Designing a minibinder against phytanoyl-CoA dioxygenase

How can a small protein satisfy exposed backbone, oily side chains and scattered charges all at once? This site on phytanoyl-CoA dioxygenase (PhyH) from Micromonospora halophytica presents all three, and any polar group that a binder buries needs a partner to replace the water it loses. All structures and binding effects described here are computed predictions, not measurements.

Target sequence: MTSASAIRDVASVVIGANAVLMEDKVTYKAALTEDAAWADLPILGEDVRKHSDAAYFAARGFGQVITMALCLDDCPAEAGALQVWPGSHERPARHQPTANQGPVVTDEDAPDEQAVTLEASAGTLLTWDAALVHASGPNRTDRPRRLLVLGYTASNA

Starting binder, 73 residues: MYTKEEILKKAREDAKNQLKYFPDLEAEYIPKEKGGIKAVKVVFAEPDNPDYPFITVLFLEKTGKLLIINGPH

This is the structural model for those sequences.
Amino acid sequence: MTSASAIRDVASVVIGANAVLMEDKVTYKAALTEDAAWADLPILGEDVRKHSDAAYFAARGFGQVITMALCLDDCPAEAGALQVWPGSHERPARHQPTANQGPVVTDEDAPDEQAVTLEASAGTLLTWDAALVHASGPNRTDRPRRLLVLGYTASNA
Amino acid sequence: MYTKEEILKKAREDAKNQLKYFPDLEAEYIPKEKGGIKAVKVVFAEPDNPDYPFITVLFLEKTGKLLIINGPH
């Protein structure tokens, strides 16, 4: 049984220090239904393109951040499952500014053929270092895709 | 039809937990339109780090339907 204290305990082990919660949100992608008006979401530029979260957290002075994502819904590839580039957290990836998302990683640094799709059932806990390059595509299923996203950093001064 | 103020209120409710940890995030209201579909994107970022959005919320303008909540991940 996964609980908030159990999630924090996992983060603490990975960090090697007492973990403090610093990010707490539910990410959401609406179901594609017979109401096709929103089916044009990809043409509005709402894919989450390749990035590492560390590029965004470093601007606020955080060191290592470990992200935990609890799948609140089944998350097959067609629902916008996370795509990750294994090992990419070990060195800085080049990011370029964009008009729509903030900085994103170049295709040269994160080739599509190296991506692994993390399909998961509801109740699965995913975890990754914030330096890991990842992306997600649109939800093309008739079910919502919700992830409870929790970010942890070390509490030690 | 949802007003700017109503959309911003909805977006802040969706982001409320994150705002507790980062209370200085400011909301930017960005209308979007393609193919006759009107949407509103609300981007939360610090004023001194505007190129690094923290959370983004997308709504259909006409109905106020929530479409997407994304962040840096």
């Amino acid at each position: 049984m996964t609980s908030a204290s159990a999630i924090r305990d996992v983060a603490s082990v990975v960090i090697g220090a007492n973990a403090v919660l610093m990010e707490d949100k539910v990410t959401y992608k609406a179901a594609l239904t017979e109401d096709a008006a929103w089916a044009d979401l990809p043409i509005l530029g709402e894919d989450v393109r390749k990035h590492s979260d560390a590029a965004y957290f470093a601007a606020r002075g955080f060191g290592q951040v470990i992200t935990m994502a609890l799948c609140l819904d089944d998350c097959p590839a067609e629902a916008g499952a996370l795509q990750v580039w294994p090992g990419s957290h070990e060195r800085p990836a080049r990011h370029q500014p964009t008009a729509n998302q903030g900085p994103v990683v170049t295709d040269e640094d994160a080739p599509d053929e190296q991506a692994v799709t993390l399909e998961a059932s509801a109740g699965t806990l995913l975890t990754w270092d914030a330096a890991l390059v990842h992306a997600s595509g649109p939800n093309r299923t008739d079910r919502p895709r919700r992830l409870l996203v929790l970010g942890y950093t070390a509490s030690n001064a | 039809m949802y007003t700017k103020e109503e959309i911003l209120k909805k977006a802040r409710e969706d982001a409320k937990n994150q705002l507790k940890y980062f209370p200085d995030l400011e909301a930017e209201y960005i209308p979007k339109e393609k193919g006759g579909i009107k949407a509103v994107k609300v981007v939360f970022a610090e004023p001194d780090n505007p190129d690094y959005p923290f959370i983004t919320v997308l709504f259909l303008e006409k109905t106020g339907k929530l479409l997407i909540i994304n962040g840096p991940h």

Each variant is made from the best design so far, called the baseline, and compared with it. Target residues are labelled as such; all others belong to the binder.

1. Q: Does binding go down after mutating phenylalanine 22 to leucine and aspartate 51 to proline? A: Yes, predicted binding falls sharply. In the baseline's loops, Phe22 rests against target Arg60 and Phe62, while Asp51 only grazes target Gly102 and Pro103. The variant has no reliable bound model, so lost aromatic packing and a distorted loop are both just possibilities.

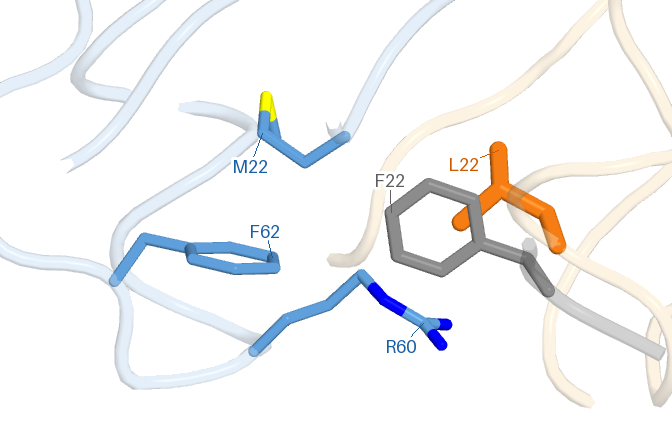
Phenylalanine 22 to leucine, overlaid on the baseline pose, with the old side chain gray, the new one orange and target Met22, Arg60 and Phe62 blue. Dashes in these pictures mark polar contacts in a single prediction; only those that persist from model to model count as bonds in the text.

2. Q: Does glutamate 46 to proline leave affinity unchanged? A: No, predicted affinity increases, and this becomes the baseline. Loop residue Glu46 forms a salt bridge with target Arg60, which Pro46 hardly reaches. The contacts do not explain the gain, though proline may usefully stiffen the loop.

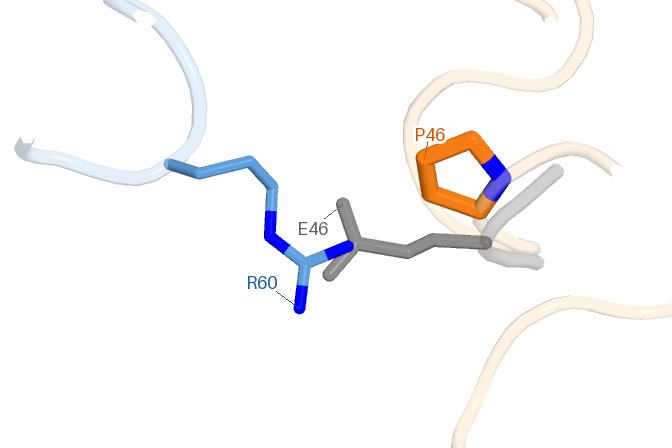
Glutamate 46 to proline, beside target Arg60.

3. Q: Tyrosine 21 to phenylalanine with lysine 34 to glutamate: good idea or bad? A: Good idea; predicted affinity rises, and both are kept. In strand 1, Lys34 meets target Pro42, whereas Glu34 lies along target Leu41 through Leu44 and hydrogen bonds to the backbone of target Ile43 and Leu44. In the helix, Phe21 keeps tyrosine's contacts and adds target Glu23. A carboxylate suits exposed backbone amides, but either mutation could be responsible.

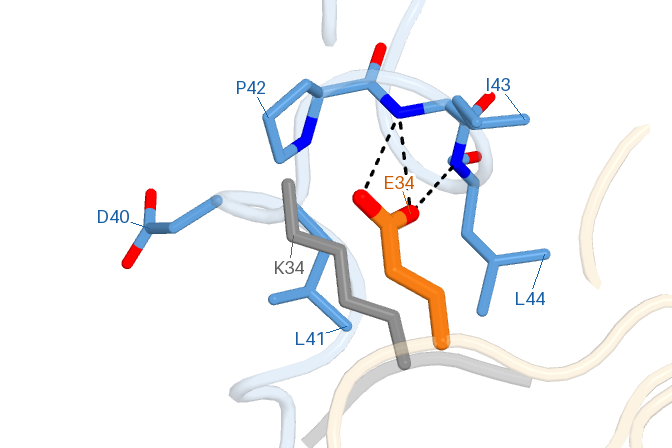
Lysine 34 to glutamate, beside target Asp40 through Leu44.

4. Q: Suppose leucine 67 to alanine is introduced. What happens to binding? A: It is predicted to weaken greatly. Leu67, in strand 4, pairs its backbone with target Ala30 and sets its side chain against target Trp38. No dependable pose emerges for the variant. Since alanine can make the same backbone bond, the missing hydrophobic bulk is the likely cause.

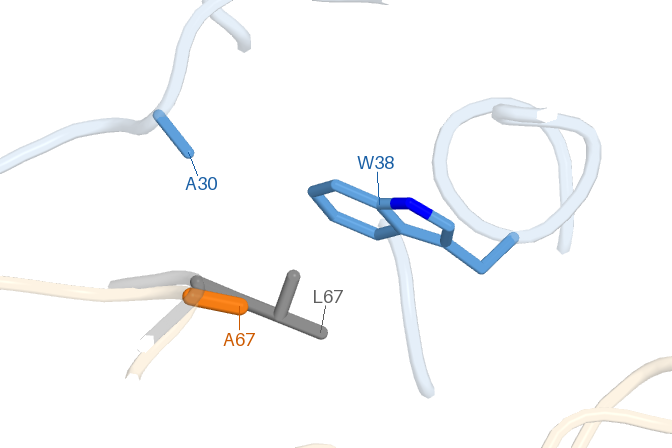
Leucine 67 to alanine, overlaid on the baseline pose near target Ala30 and Trp38.

5. Q: Are glutamate 34 to histidine, proline 53 to isoleucine, isoleucine 69 to leucine and proline 72 to leucine together a gain or a loss? A: A predicted loss. His34 bonds to the backbone of target Asp40 instead of target Ile43 and Leu44. Leu69 keeps its strand pairing but loses packing against target Thr27 and Tyr28. New loop contacts, Ile53 with target Gln101 and Leu72 with target His134, apparently fail to compensate.

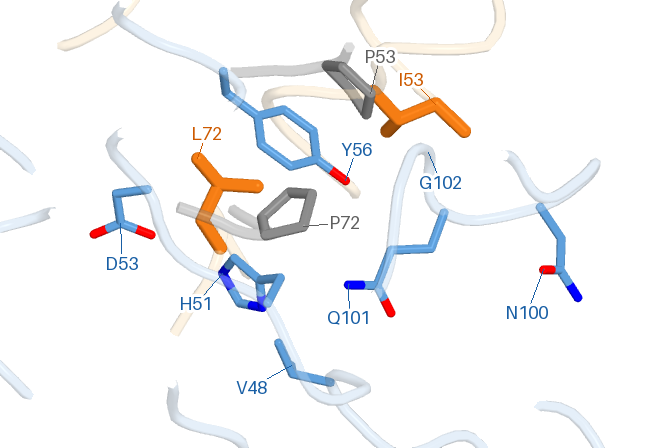
Proline 72 to leucine and proline 53 to isoleucine, near target His51, Asp53, Tyr56 and Gln101.

6. Q: With leucine 58 to tyrosine and leucine 67 to asparagine, does the binder lose grip? A: Yes, its predicted grip loosens greatly, leaving no trustworthy pose. Leu58, in strand 3, only brushes target Leu44 in the baseline. Polar asparagine probably suits target Trp38 poorly, although tyrosine's bulk may also interfere.

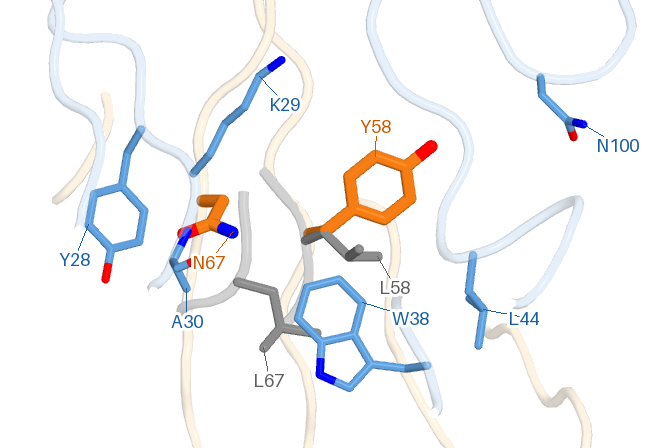
Leucine 67 to asparagine and leucine 58 to tyrosine, overlaid on the baseline pose near target Ala30, Trp38 and Leu44.

7. Q: Does binding go down after asparagine 17 to aspartate, phenylalanine 21 to leucine, isoleucine 55 to valine and leucine 66 to alanine? A: Yes, predicted binding plunges, and the variant cannot be placed with confidence. Asn17 touches target Asp24, so aspartate may be repelled. The other mutations shrink side chains covering target Leu21 through Lys25 and target Tyr28. Their effects cannot be separated.

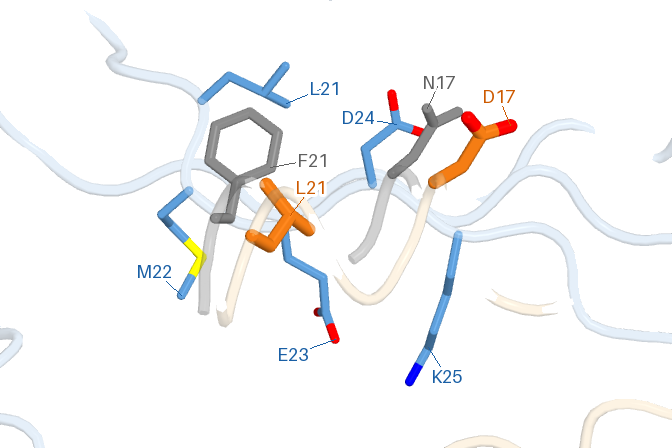
Phenylalanine 21 to leucine and asparagine 17 to aspartate, overlaid on the baseline pose near target Leu21 through Lys25.

8. Q: Do asparagine 17 to lysine and histidine 73 to tyrosine leave affinity intact? A: No, computed affinity drops steeply. Lys17 gains a salt bridge with target Asp24, but Gln18 loses its hydrogen bonds to that residue's backbone. At the chain's end, Tyr73 trades a hydrogen bond to target Glu23 for broader packing. The lost bonds may outweigh the additions.

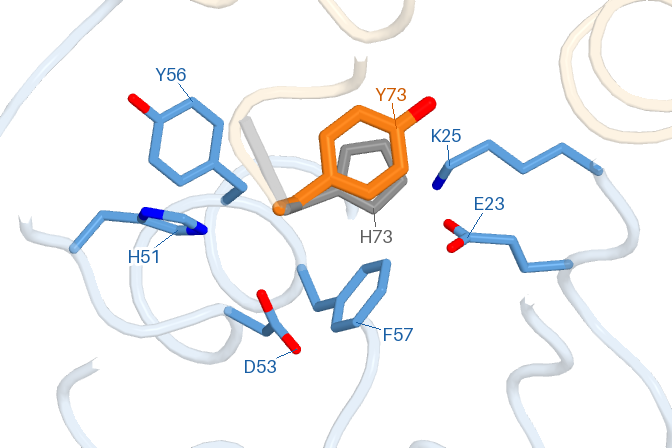
Histidine 73 to tyrosine, near target Glu23, Lys25, Asp53 and Phe57.

9. Q: Phenylalanine 22 to leucine with isoleucine 68 to lysine: good idea or bad? A: Bad idea; modelled binding drops heavily. Phe22 nestles against target Met22, Phe57 and Phe62, whereas Leu22 meets only target Arg60, which loses its salt bridge to binder Asp24. Lys68 gains a bridge to target Asp47. Both variants containing Leu22 fare badly, suggesting that the ring matters, though neither isolates it.

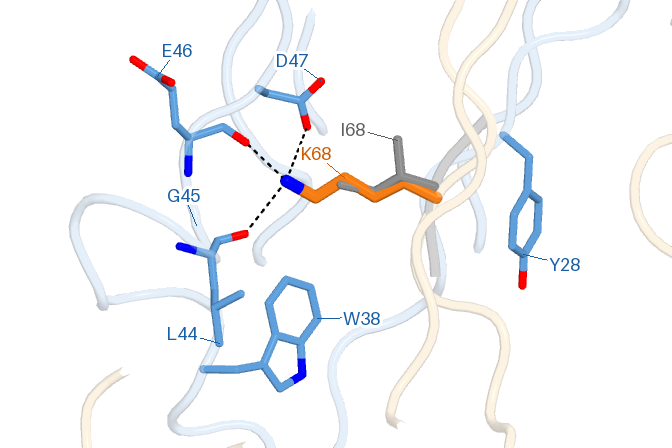
Isoleucine 68 to lysine, near target Trp38, Leu44, Glu46 and Asp47.

10. Q: Suppose asparagine 17 to valine, aspartate 24 to asparagine, aspartate 51 to glutamine and asparagine 70 to aspartate are introduced. What happens? A: Binding is expected to weaken greatly. Asn24 loses the salt bridge with target Arg60, and Asp70 brings negative charge near target Asp47, both plausible penalties. Val17 largely withdraws from target Asp24, Gln18 loses its backbone bonds there, and position 51 stays peripheral.

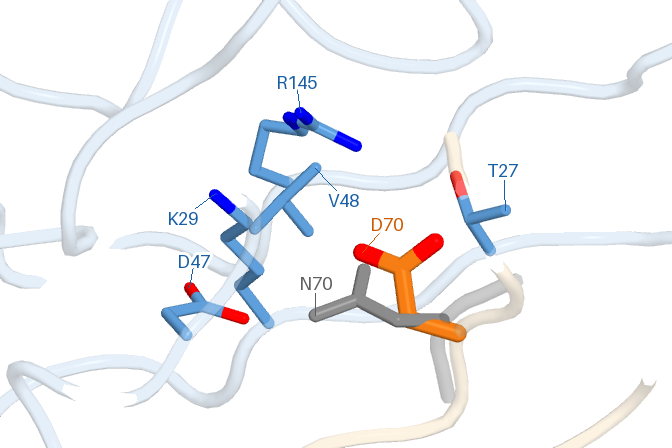
Asparagine 70 to aspartate, near target Thr27, Asp47 and Val48.

11. Q: Are leucine 66 to glutamate and leucine 67 to glutamine a gain or a loss? A: A large predicted loss. Glu66 scarcely reaches target Tyr28, against which leucine sits. Gln67 still meets target Trp38, but another hydrogen bond replaces the backbone pairing with target Ala30. These aromatic surfaces seem to prefer leucine to polar neighbours.

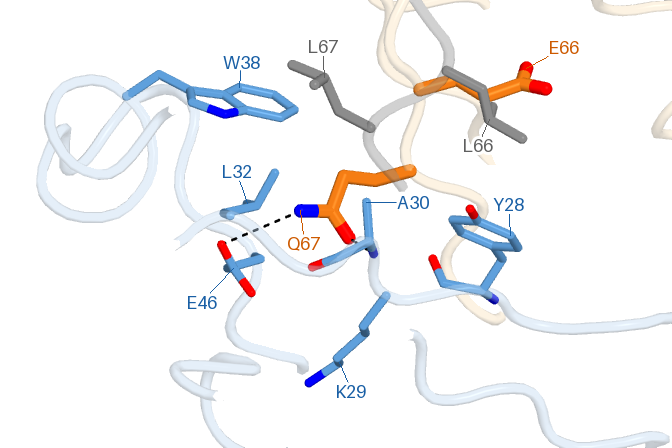
Leucine 67 to glutamine and leucine 66 to glutamate, near target Tyr28, Ala30 and Trp38.

12. Q: With isoleucine 68 to tyrosine, does the binder lose grip? A: No, its predicted grip stays about the same, and the baseline stands. Ile68, in strand 4, leans on target Trp38, while Tyr68 only skims target Tyr28, Lys29 and Leu44. Unlike its neighbour Leu67, Ile68 appears replaceable.

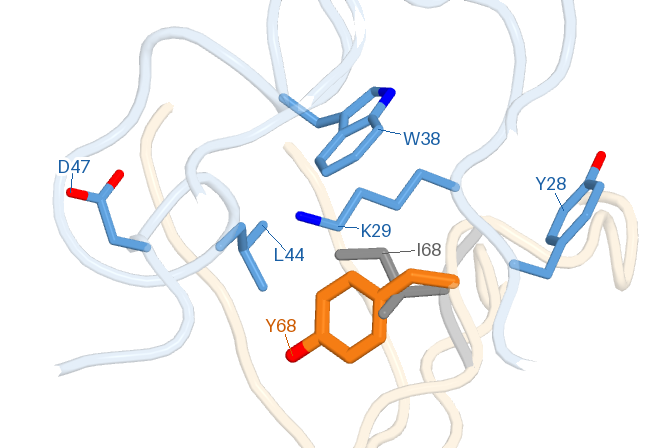
Isoleucine 68 to tyrosine, near target Tyr28, Lys29, Trp38 and Leu44.

13. Q: Does binding go down after glutamine 18 to methionine, phenylalanine 21 to methionine, isoleucine 68 to serine and histidine 73 to serine? A: No, predicted binding goes up, and all four enter the baseline. The methionines cover target Leu21 through Lys25, and although Gln18's hydrogen bonds disappear, Asn17 gains one to target Asp24. Ser68 releases target Trp38, and Ser73 exchanges histidine's contacts for target Gln101. Flexible methionines may fit the target strand well, but no mutation can be credited alone.

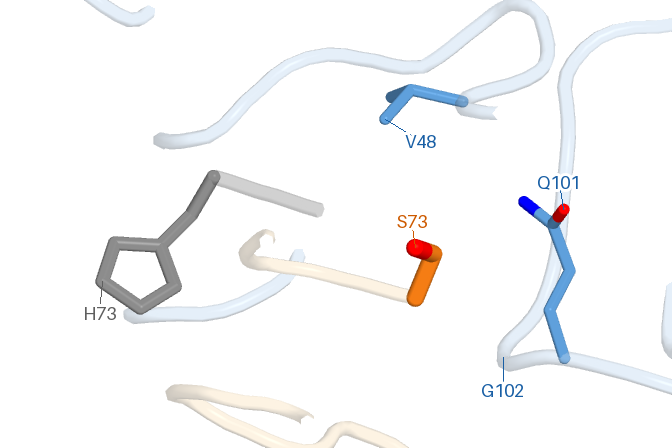
Histidine 73 to serine, with the old binder overlaid on the new pose near target Val48, Gln101 and Gly102.

14. Q: Do phenylalanine 54 to glutamine and isoleucine 69 to arginine leave affinity intact? A: No, predicted affinity drops. In strand 3, Gln54 gives up packing against target Phe57 and hydrogen bonds to target Arg60 and the backbone of target Tyr56. Arg69 leaves target Thr27 and bonds to the backbone of target Val26. Binder Asp24 also loses its salt bridge. The new bonds seem a poor trade.

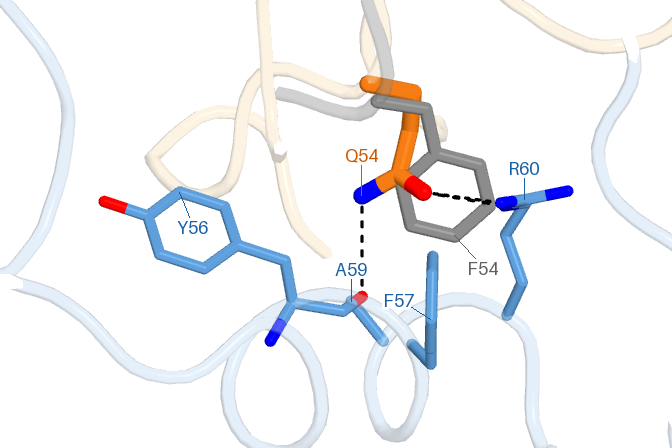
Phenylalanine 54 to glutamine, near target Tyr56, Phe57 and Arg60.

15. Q: Asparagine 17 to glutamine, leucine 66 to tyrosine, leucine 67 to phenylalanine and glycine 71 to isoleucine: good idea or bad? A: Bad idea; predicted binding falls far, with no credible pose. The original residues sit by target Asp24, Tyr28, Trp38 and Lys25, respectively. Every replacement is larger, so crowding is a reasonable guess.

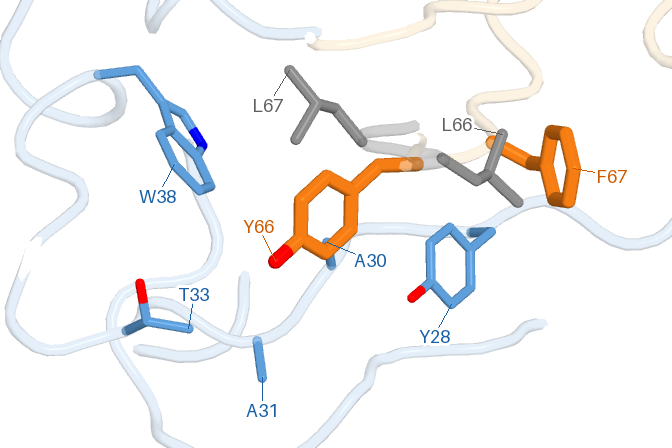
Leucine 67 to phenylalanine and leucine 66 to tyrosine, overlaid on the baseline pose near target Tyr28, Ala30 and Trp38.

16. Q: Suppose methionine 21 to lysine, aspartate 48 to tyrosine, isoleucine 55 to aspartate and isoleucine 69 to leucine are introduced. What happens? A: Modelled binding weakens severely. Lys21 and Asp55 exchange packing for salt bridges with target Asp24 and Lys25, respectively. Tyr48 loses a bridge to target Arg60, and Leu69 again keeps only its backbone pairing. The new ion pairs probably cannot repay the lost packing and the cost of shedding water.

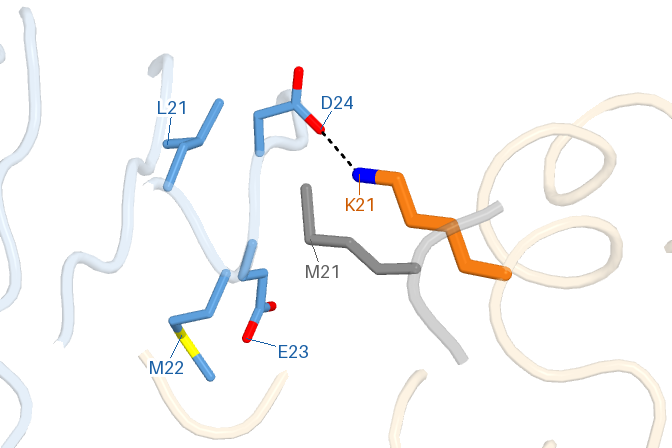
Methionine 21 to lysine, beside target Leu21 through Asp24.

17. Q: Are lysine 32 to asparagine and phenylalanine 54 to serine a gain or a loss? A: A large predicted loss, with the bound arrangement uncertain. In the baseline, Lys32 rests on target Leu44, and Phe54 on target Phe57 and Arg60. Variant 14 also suffers without this ring, which points toward Phe54 without clearing position 32.

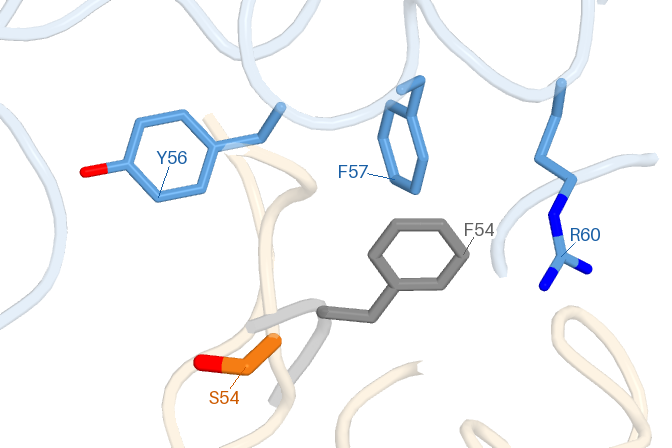
Phenylalanine 54 to serine, overlaid on the baseline pose near target Tyr56, Phe57 and Arg60.

18. Q: With glutamate 34 to lysine, proline 53 to tyrosine, leucine 66 to phenylalanine and serine 73 to glutamate, does the binder lose grip? A: Yes, its computed grip loosens greatly. Lys34 forfeits the bonds to the backbone of target Ile43 and Leu44, Tyr53 leaves target Tyr56, and Phe66 stays on target Tyr28. Glu73 gains hydrogen bonds and a salt bridge with target Arg145, apparently too little to offset the losses.

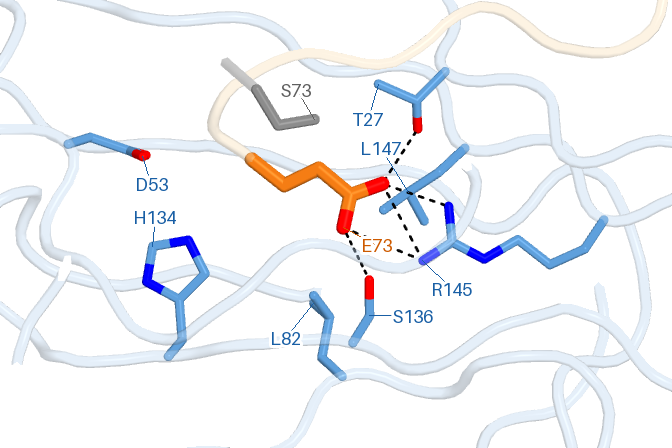
Serine 73 to glutamate, with the old binder overlaid on the new pose near target Thr27, His134, Ser136 and Arg145.

19. Q: Does binding go down after tyrosine 52 to serine and glycine 71 to asparagine? A: No, predicted binding stays roughly level, and neither loop mutation is kept. Ser52 retains target Tyr56 but loses target Ala55 and Pro103, while Asn71 adds hydrogen bonds with target Lys25 and Gln101. The effects may cancel, or both may be small.

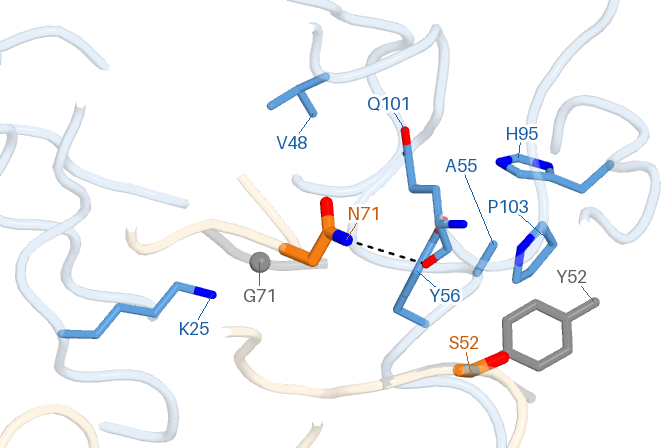
Tyrosine 52 to serine and glycine 71 to asparagine, near target Lys25, Tyr56, Gln101 and Pro103.

The best design is variant 13, which has a confidently modelled interface and is predicted to bind far better than the start. Its accumulated changes are Met18, Met21, Glu34, Pro46, Ser68 and Ser73.

Final sequence: MYTKEEILKKAREDAKNMLKMFPDLEAEYIPKEEGGIKAVKVVFAPPDNPDYPFITVLFLEKTGKLLSINGPS

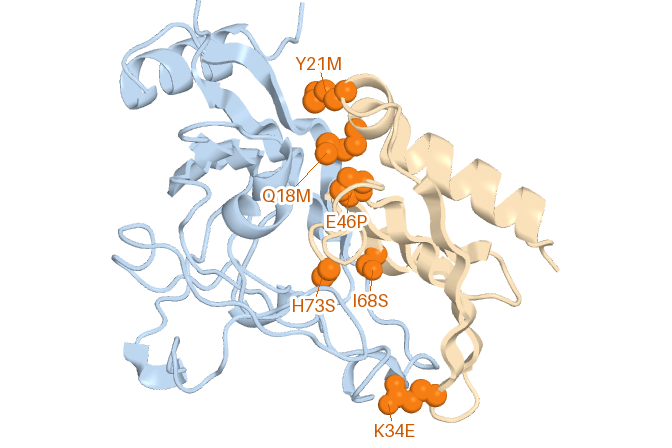
The final complex, with the target pale blue, the binder pale orange and side chains that differ from the start as orange spheres.

The predictions favor a binder whose strand 4 pairs with the backbone of target Tyr28 and Ala30, supported by medium-sized aliphatic side chains at Leu66, Leu67 and Ile69. Leu67, against target Trp38, has the most direct evidence, and Pro46 is the only improvement shown in isolation. Combined mutations suggest keeping Glu34 against the backbone of target Ile43 and Leu44, aromatic Phe22 and Phe54 against target Phe62 and Phe57, and methionines at 18 and 21 along target Leu21 through Lys25. They also support Asn17 beside target Asp24, and acidic residues at 24 and 48 facing target Arg60. Position 68 is more forgiving.

The predictions disfavor shrinking, enlarging or adding polarity to the leucine pair, placing negative charge near target Asp47, and giving up well-fitted nonpolar packing for extra salt bridges or hydrogen bonds.